The target, a NarL/FixJ family DNA-binding response regulator from the Rhizobium/Agrobacterium group: MQINDFFYLLEKKILIMDGHEGVCDASKRQFALSGVSIIGPVASVKDVSRAVSFHEPDAVIIDIRADDCDIVEIADRLDNLKIPFVFAAISTNKRDFVREGFNLNGDVAELRKITRALFLNAVSDVIP

The starting design, a 64-residue minibinder: PSEERRRMRRKAIEIVKWVLDELRRGRKGPRAIYFADEGYYVPIDYKDPNVIKRLEEVLEELEQ

The predicted pose of the binder on its target:
């Protein structure tokens, strides 16, 4: 049931900004099965701007662990475009200093919190 | 490791300070800030009249 908890995300496009090659193919497939298209990851302000223009995402996740290409500049741009976004430090899950995407169990719970924030803006609207 | 956790905490402080500045100027920002390793989930409700106070409390916790 946990993967199907994202039914309200059907046909949504989410852009991920991440300085790693960090969203693995398995995680991308998991989101696709929930009806969400994952764009990226992209790593630079220029690539974010191009991806926004080309793909018109419904929301953006900014991984704050990305190398500091000016994430504030990206955030200002997204706000001007009225595209909802979150800042996230997605789980490192240790041991590997090179991350390869979401942990399936941890990623689902983290994704639920993030996607609720992106699309269900009020805390009181959190639980159906 | 502990150094990565400290680095993330410093980035979180910087981001929360930036969001507070935006709010004080009547602007909006992110819908949430999420720190998976710390278990902190900070949703930001821009319609909440106490949102600045709540974020100031988050900042105090982060700076401890």
């Amino acid at each position: 049931m946990q993967i199907n908890d994202f039914f309200y995300l059907l046909e949504k496009k989410i852009l991920i900004m991440d300085g790693h090659e960090g969203v693995c193919d398995a995680s991308k497939r998991q989101f696709a099965l929930s009806g969400v298209s994952i764009i990226g990851p992209v790593a630079s302000v220029k690539d974010v701007s191009r991806a926004v223009s080309f793909h018109e995402p419904d929301a953006v996740i900014i991984d704050i662990r990305a190398d500091d290409c000016d994430i504030v500049e990206i955030a200002d741009r997204l706000d001007n475009l009225k595209i909802p976004f979150v800042f996230a430090a997605i789980s490192t899950n240790k041991r590997d200093f090179v991350r390869e995407g979401f942990n399936l169990n941890g990623d689902v719970a983290e994704l639920r919190k993030i996607t609720r924030a992106l699309f269900l803006n009020a805390v009181s609207d959190v639980i159906p | 490791p502990s150094e990565e956790r400290r680095r993330m905490r410093r980035k979180a402080i910087e981001i929360v300070k930036w969001v507070l500045d935006e709010l004080r100027r009547g602007r909006k920002g992110p819908r949430a800030i999420y720190f998976a390793d710390e278990g902190y989930y900070v949703p930001i409700d821009y319609k909440d009249p106490n949102v600045i106070k709540r974020l100031e409390e988050v900042l105090e916790e982060l700076e401890q």

The site centred on an exposed edge of the target's β-sheet, F85 to A89. Binder residues 31–36, spanning the first strand, paired with it through backbone hydrogen bonds. The binder's first helix covered the neighbouring hydrophobic surface of target I64, V72, A75 and F87, bordered by aspartates, while its second strand reached target K113.

All structures here were predicted, and effects on binding were judged from those models, not measured. Each mutant was built on and compared with the reference, the best design so far.

## Mutant 1: positions 22, 31, 33 and 37

The mutations were E22→Q, R31→K, I33→Y and D37→E. Binder E22 had sat near target D76, R31 against P84, A117 and N121, I33 on F87, and D37 loosely beside S91. The predicted loss was large. No reliable complex emerged, so contacts could not identify the cause.

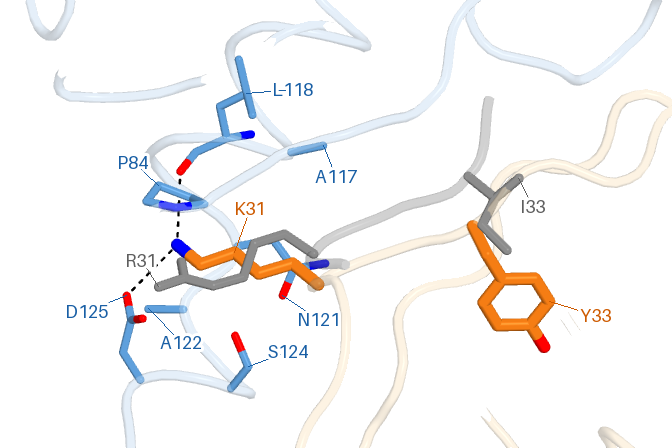
R31→K and I33→Y near target P84, A117 and N121, with old side chains gray, new ones orange and target residues blue. Each close-up shows one of several predicted models, with close polar atoms joined by dashes; only those that persist from model to model count as bonds in the text.

## Mutant 2: positions 15, 29, 30 and 35

This mutant combined I15→M, G29→S, P30→R and F35→L. Binder I15 and F35 had both touched target I64, while in the loop G29 grazed target F85 and P30 rested on F85 and F87. It ranked far worse. The binder could not be placed with confidence, and no single mutation could be blamed.

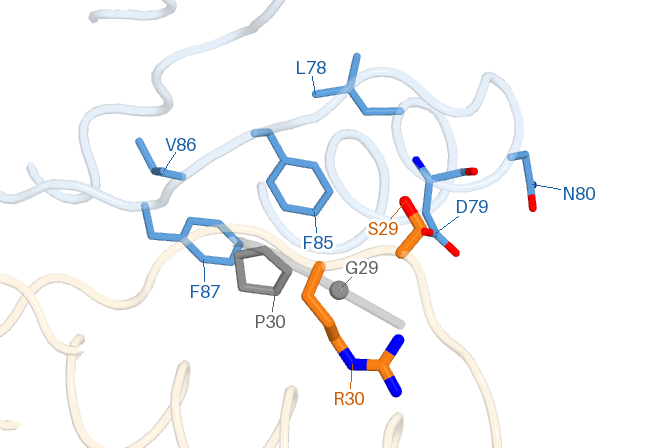
P30→R and G29→S, overlaid on the reference pose, near target D79, F85 and F87.

## Mutant 3: position 22

E22→R reversed a charge on the binder's first helix, where the glutamate had faced the likewise negative target D76. Predicted affinity increased, and this became the reference. R22 formed salt bridges with target D76 and D79, so the gain probably came from turning repulsion into attraction.

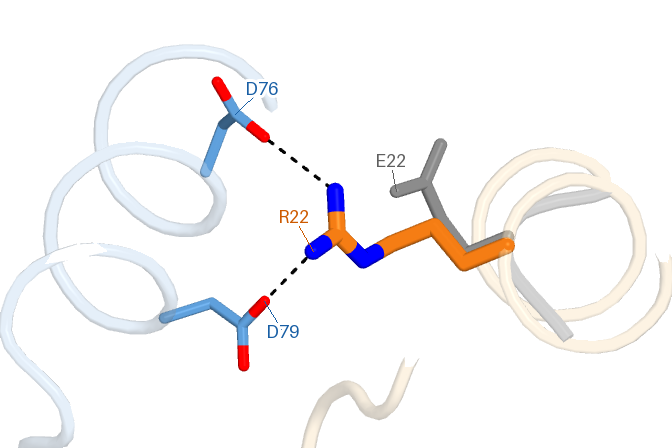
E22→R with target D76 and D79.

## Mutant 4: position 34

Y34→I altered the pairing strand, where the tyrosine had touched target A88 and I114 and hydrogen-bonded to E110. The ranking hardly moved, and Y34 stayed. In a shifted pose, I34 kept the backbone bonds and met target V86 and A88, perhaps offsetting the lost tyrosine contacts.

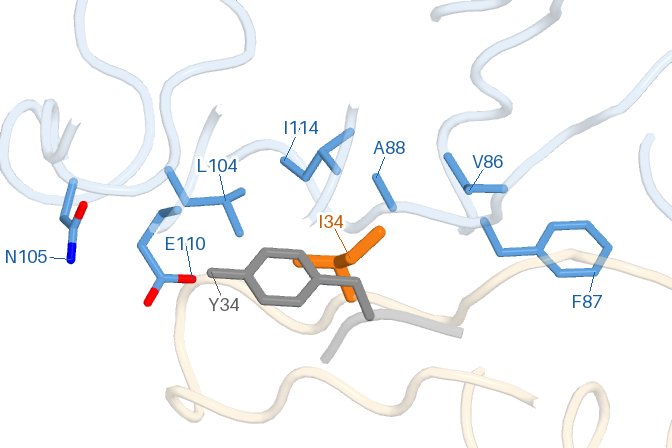
Y34→I among target V86, A88, E110 and I114.

## Mutant 5: position 41

Y41→F removed a hydroxyl from the second strand, where the tyrosine had lain against target K113 and hydrogen-bonded to its backbone. The mutant came out ahead in the prediction and became the reference. F41 kept the packing without the bond. The ring apparently sufficed, though the contacts did not explain the improvement.

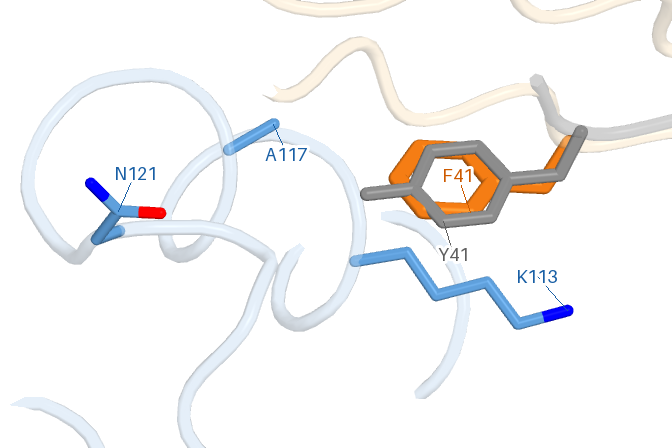
Y41→F beside target K113, A117 and N121.

## Mutant 6: positions 15, 28, 31 and 36

I15→V, K28→R, R31→K and A36→M came together. Binder I15 had touched target I64 and F87, K28 had grazed D79, R31 had bonded to the backbone of A117 and L118, and A36 had offered only a backbone bond to A89. Predicted affinity was higher, and all four entered the reference.

The pose shifted, and M36, just past the pairing strand, reached target A88, I90, F97 and F102. Binder F35 gained contact with target A89 and S91, and binder D37 with target I90. V15 and R28 kept the same partners, while K31 lost the bonds to target A117 and L118. A flexible methionine filling a hydrophobic patch was a plausible cause, but it was not tested alone.

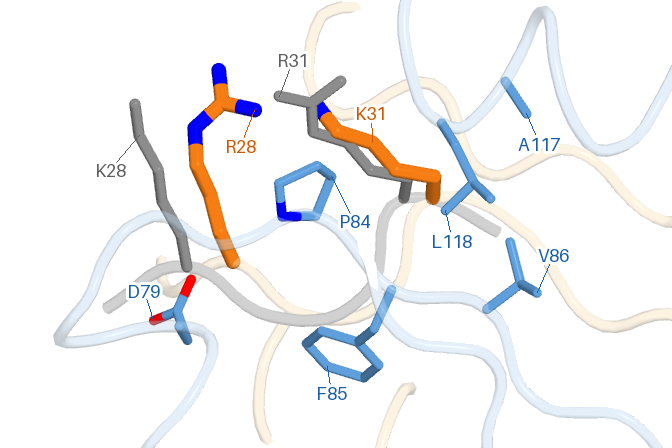
R31→K and K28→R near target D79, P84, F85 and A117.

## Mutant 7: positions 7, 22, 36 and 45

Here the mutations were R7→K, R22→N, M36→T and D45→I. Binder R7 had formed a salt bridge with target D67, and R22 with D76 and D79; M36 had occupied the hydrophobic patch, and D45 had brushed target V123. Predicted affinity decreased sharply, leaving no dependable pose. Asparagine's lack of charge and threonine's short reach may both have contributed.

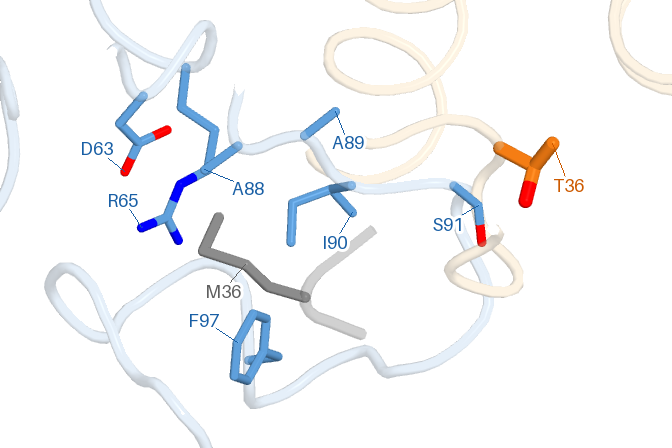
M36→T, overlaid on the reference pose, near target A88, I90 and F97.

## Mutant 8: positions 5, 37, 41 and 62

This mutant carried R5→L, D37→N, F41→W and L62→F. Binder D37 had hydrogen-bonded to S91, T92 and K94 in a target loop also touched by binder R5 and L62. F41 had lain against target K113, I114 and A117.

The mutant came out far behind in the prediction. In a shifted pose, N37 merely touched target S91, L5 and F62 made no steady contact, and W41 lost target I114. A looser hold on the loop was a likely factor, though the mutations' effects could not be separated.

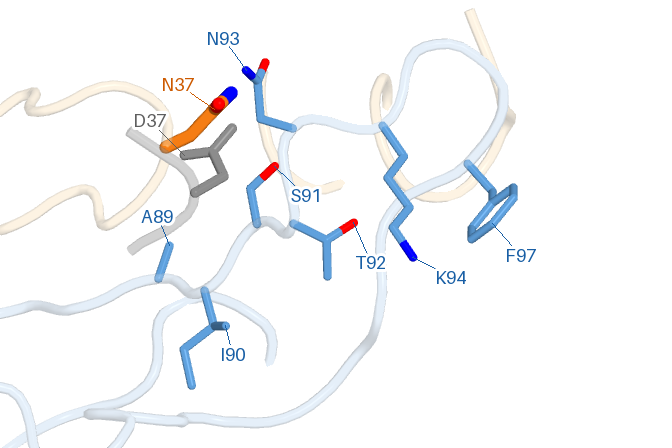
D37→N beside target S91, T92, K94 and F97.

## Mutant 9: position 34

Y34→I was tried on the current reference, where the tyrosine side chain leaned on target I114. It ranked worse. I34 touched target V86, A88 and I114, but the binder moved, separating F35 from target S91 and M36 from target A88 and F97. The mutation had been neutral before those contacts existed, suggesting that its cost lay in disturbing its neighbours.

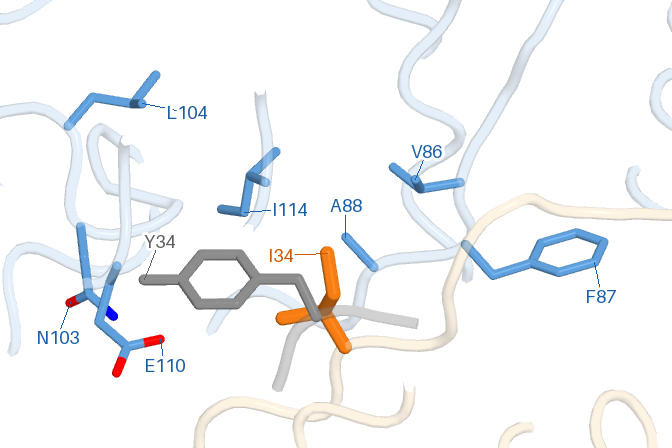
Y34→I with target V86, A88 and I114.

## Mutant 10: positions 18, 32, 33 and 37

W18→L, A32→V, I33→W and D37→W were combined. Binder W18, A32 and I33 had all met target F87, and D37 had held the target's S91 loop. Predicted affinity was much lower, and the model found no convincing arrangement. Crowding by the larger side chains was one possible cause, and loss of the aspartate's bonds another.

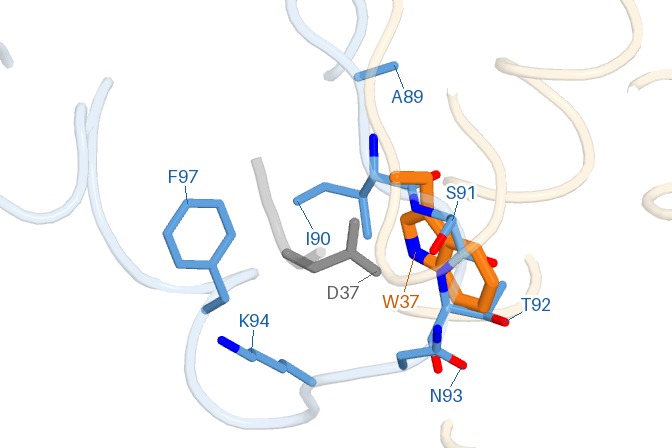
D37→W, overlaid on the reference pose, near target S91, T92 and K94.

## Mutant 11: positions 7, 9, 35 and 38

The mutations were R7→Y, R9→K, F35→P and E38→R. Binder R7 had paired with target D67, R9 had touched T92, and F35 and E38 had both met S91. A large predicted loss followed, with the binder's placement uncertain. Proline, lacking a backbone NH, may have disrupted the pairing strand, although it was not isolated.

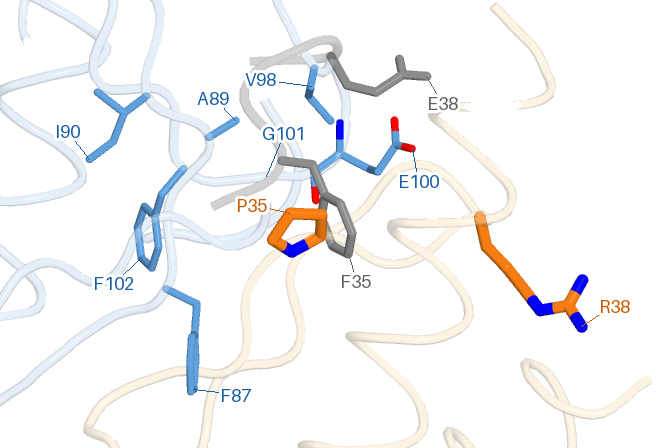
F35→P and E38→R near target F87, A89, I90 and F102.

## Mutant 12: position 18

W18→Y exchanged aromatics on the first helix, where tryptophan had covered target V72, A75 and F87. Predicted affinity was essentially unchanged, and W18 stayed. Y18 kept those contacts and added a hydrogen bond to target D76, while binder M36 lost target F97. Either ring seemed able to cover this surface.

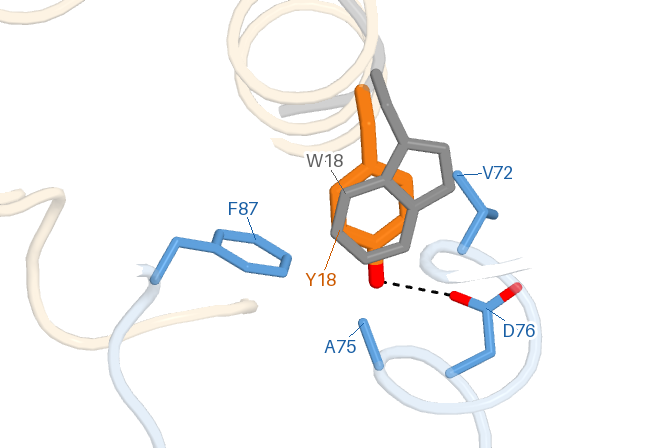
W18→Y against target V72, A75, D76 and F87.

## Mutant 13: position 9

R9→Y replaced a first-helix residue that had rested against target T92. Predicted affinity decreased. Y9 found no stable partner, and the shifted binder lost the K11 bond to target A66, along with contacts from F35 to target S91 and M36 to target A88. The flexible arginine may have helped to seat the helix.

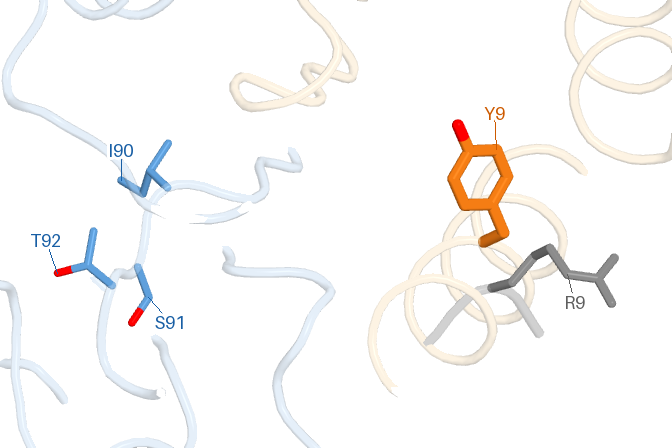
R9→Y near target I90, S91 and T92.

## Mutant 14: position 29

G29→P changed the loop before the pairing strand, where glycine had only skimmed target D79 and F85. The mutant ranked far worse. P29 still grazed F85, but the pose changed: binder F35 left target A89 and S91 for I64, and M36 lost target A88. The loop probably needed a backbone shape that proline could not adopt.

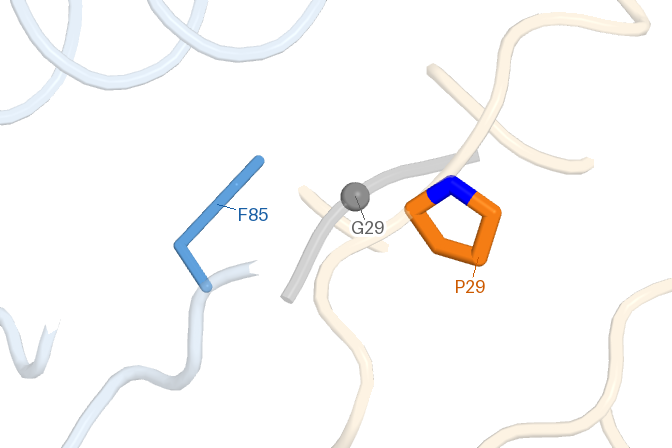
G29→P beside target F85.

## Mutant 15: positions 29, 30, 36 and 37

G29→V, P30→V, M36→L and D37→W altered both ends of the pairing strand. Binder G29 and P30 had sat by target F85, and M36 and D37 against target I90 and F97. Predicted affinity was far lower. Without a trustworthy complex, the loss could not be traced to either end.

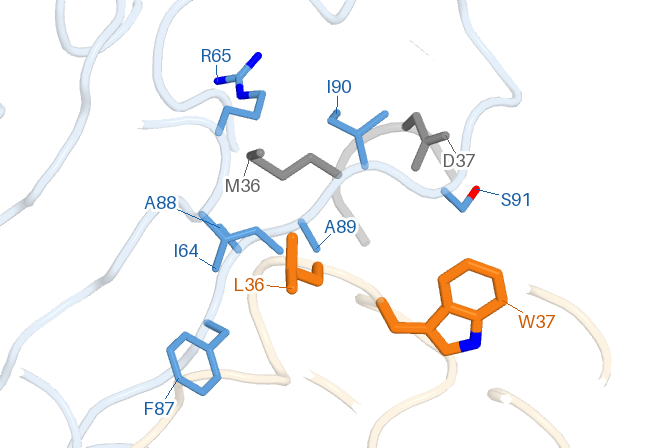
M36→L and D37→W, overlaid on the reference pose, near target A88, I90 and S91.

## Mutant 16: position 8

M8→Q made a first-helix residue polar where it had lain along target R65. The prediction came out level, and M8 was retained. Q8 touched target R65 and I90, suggesting that a polar chain of similar length could serve here.

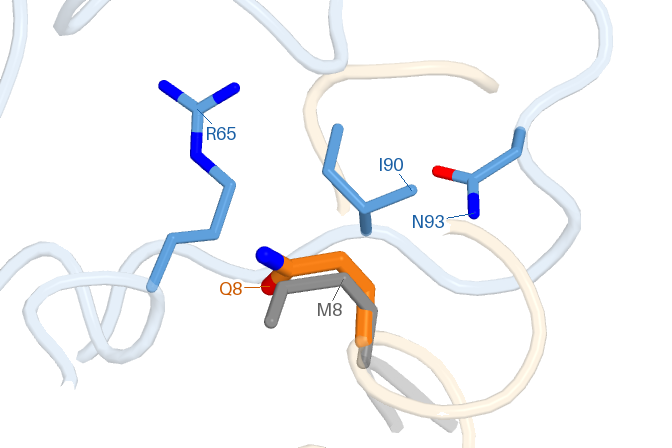
M8→Q with target R65, I90 and N93.

## Mutant 17: position 35

F35→Y added a hydroxyl to the pairing-strand ring that had pressed against target A89 and S91. Predicted affinity decreased steeply. Y35 only grazed target I64 and A89, and the shifted binder lost contacts from M36 to target A88 and F102 and from D37 to target I90. The site apparently lacked room or a partner for the hydroxyl.

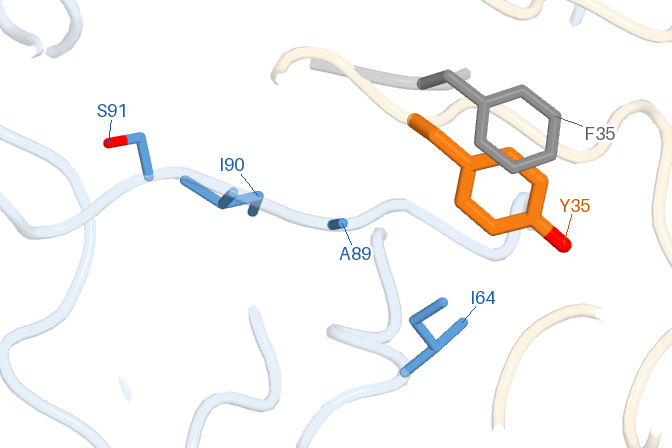
F35→Y near target I64, A89 and S91.

## Mutant 18: position 35

F35→K put a flexible, charged chain in place of the same ring on target A89 and S91. This mutant fell far behind in the prediction, with no credible docking. Together with the tyrosine result, this suggested a need for a closely fitting nonpolar group.

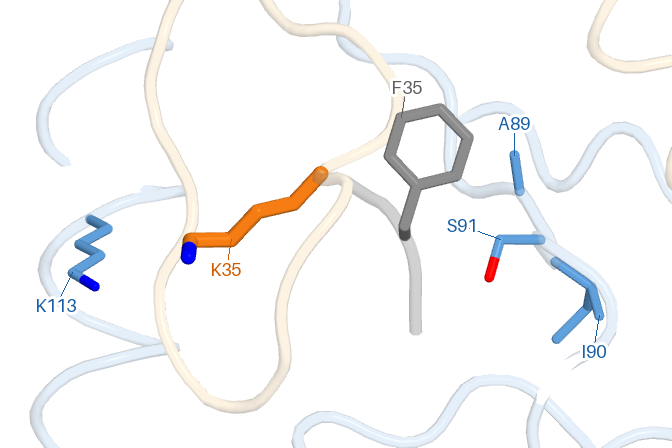
F35→K, overlaid on the reference pose, near target A89, I90 and S91.

## Mutant 19: position 30

P30→T replaced the loop proline that had nestled against target F85 and F87. The predicted loss was large, and the complex could not be modelled reliably. Proline had probably supplied both a nonpolar face for the aromatic rings and a rigid entry into the strand.

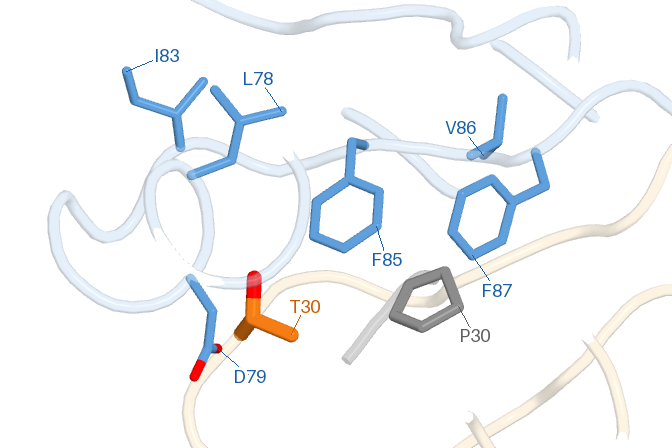
P30→T, overlaid on the reference pose, near target F85 and F87.

## The final design

The best design overall was mutant 6: PSEERRRMRRKAIEVVKWVLDRLRRGRRGPKAIYFMDEGYFVPIDYKDPNVIKRLEEVLEELEQ

It carried I15→V, E22→R, K28→R, R31→K, A36→M and Y41→F, ranked far better than the start, and had a confidently predicted interface.

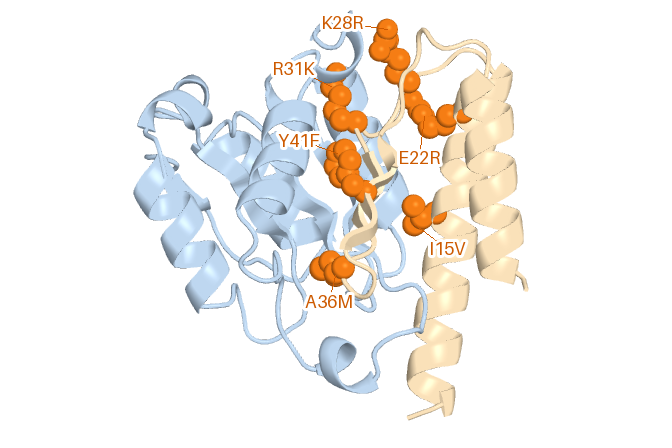
The final complex, with the target pale blue, the binder pale orange and side chains that differ from the start as orange spheres.

## What the target wanted

The predictions favored backbone pairing between binder residues 31–36 and target F85–A89, entered through G29 and P30, with phenylalanine at 35. The best design also placed methionine at 36 against the target's I90, F97 and F102 patch, and aspartate at 37 against its S91 loop, although neither position was varied alone. Elsewhere on the binder, the models preferred a positive residue at 22 facing target D76 and D79, and phenylalanine over tyrosine at 41. They accepted tryptophan or tyrosine at 18, and methionine or glutamine at 8.

The predictions argued against an acid at binder position 22, proline at 29, threonine at 30, tyrosine at 9, and a hydroxyl or charge at 35. Isoleucine at 34 was also disfavored once F35 and M36 were seated. Losing their contacts with target S91 and A88 repeatedly accompanied lower predicted affinity, even when the mutation lay elsewhere.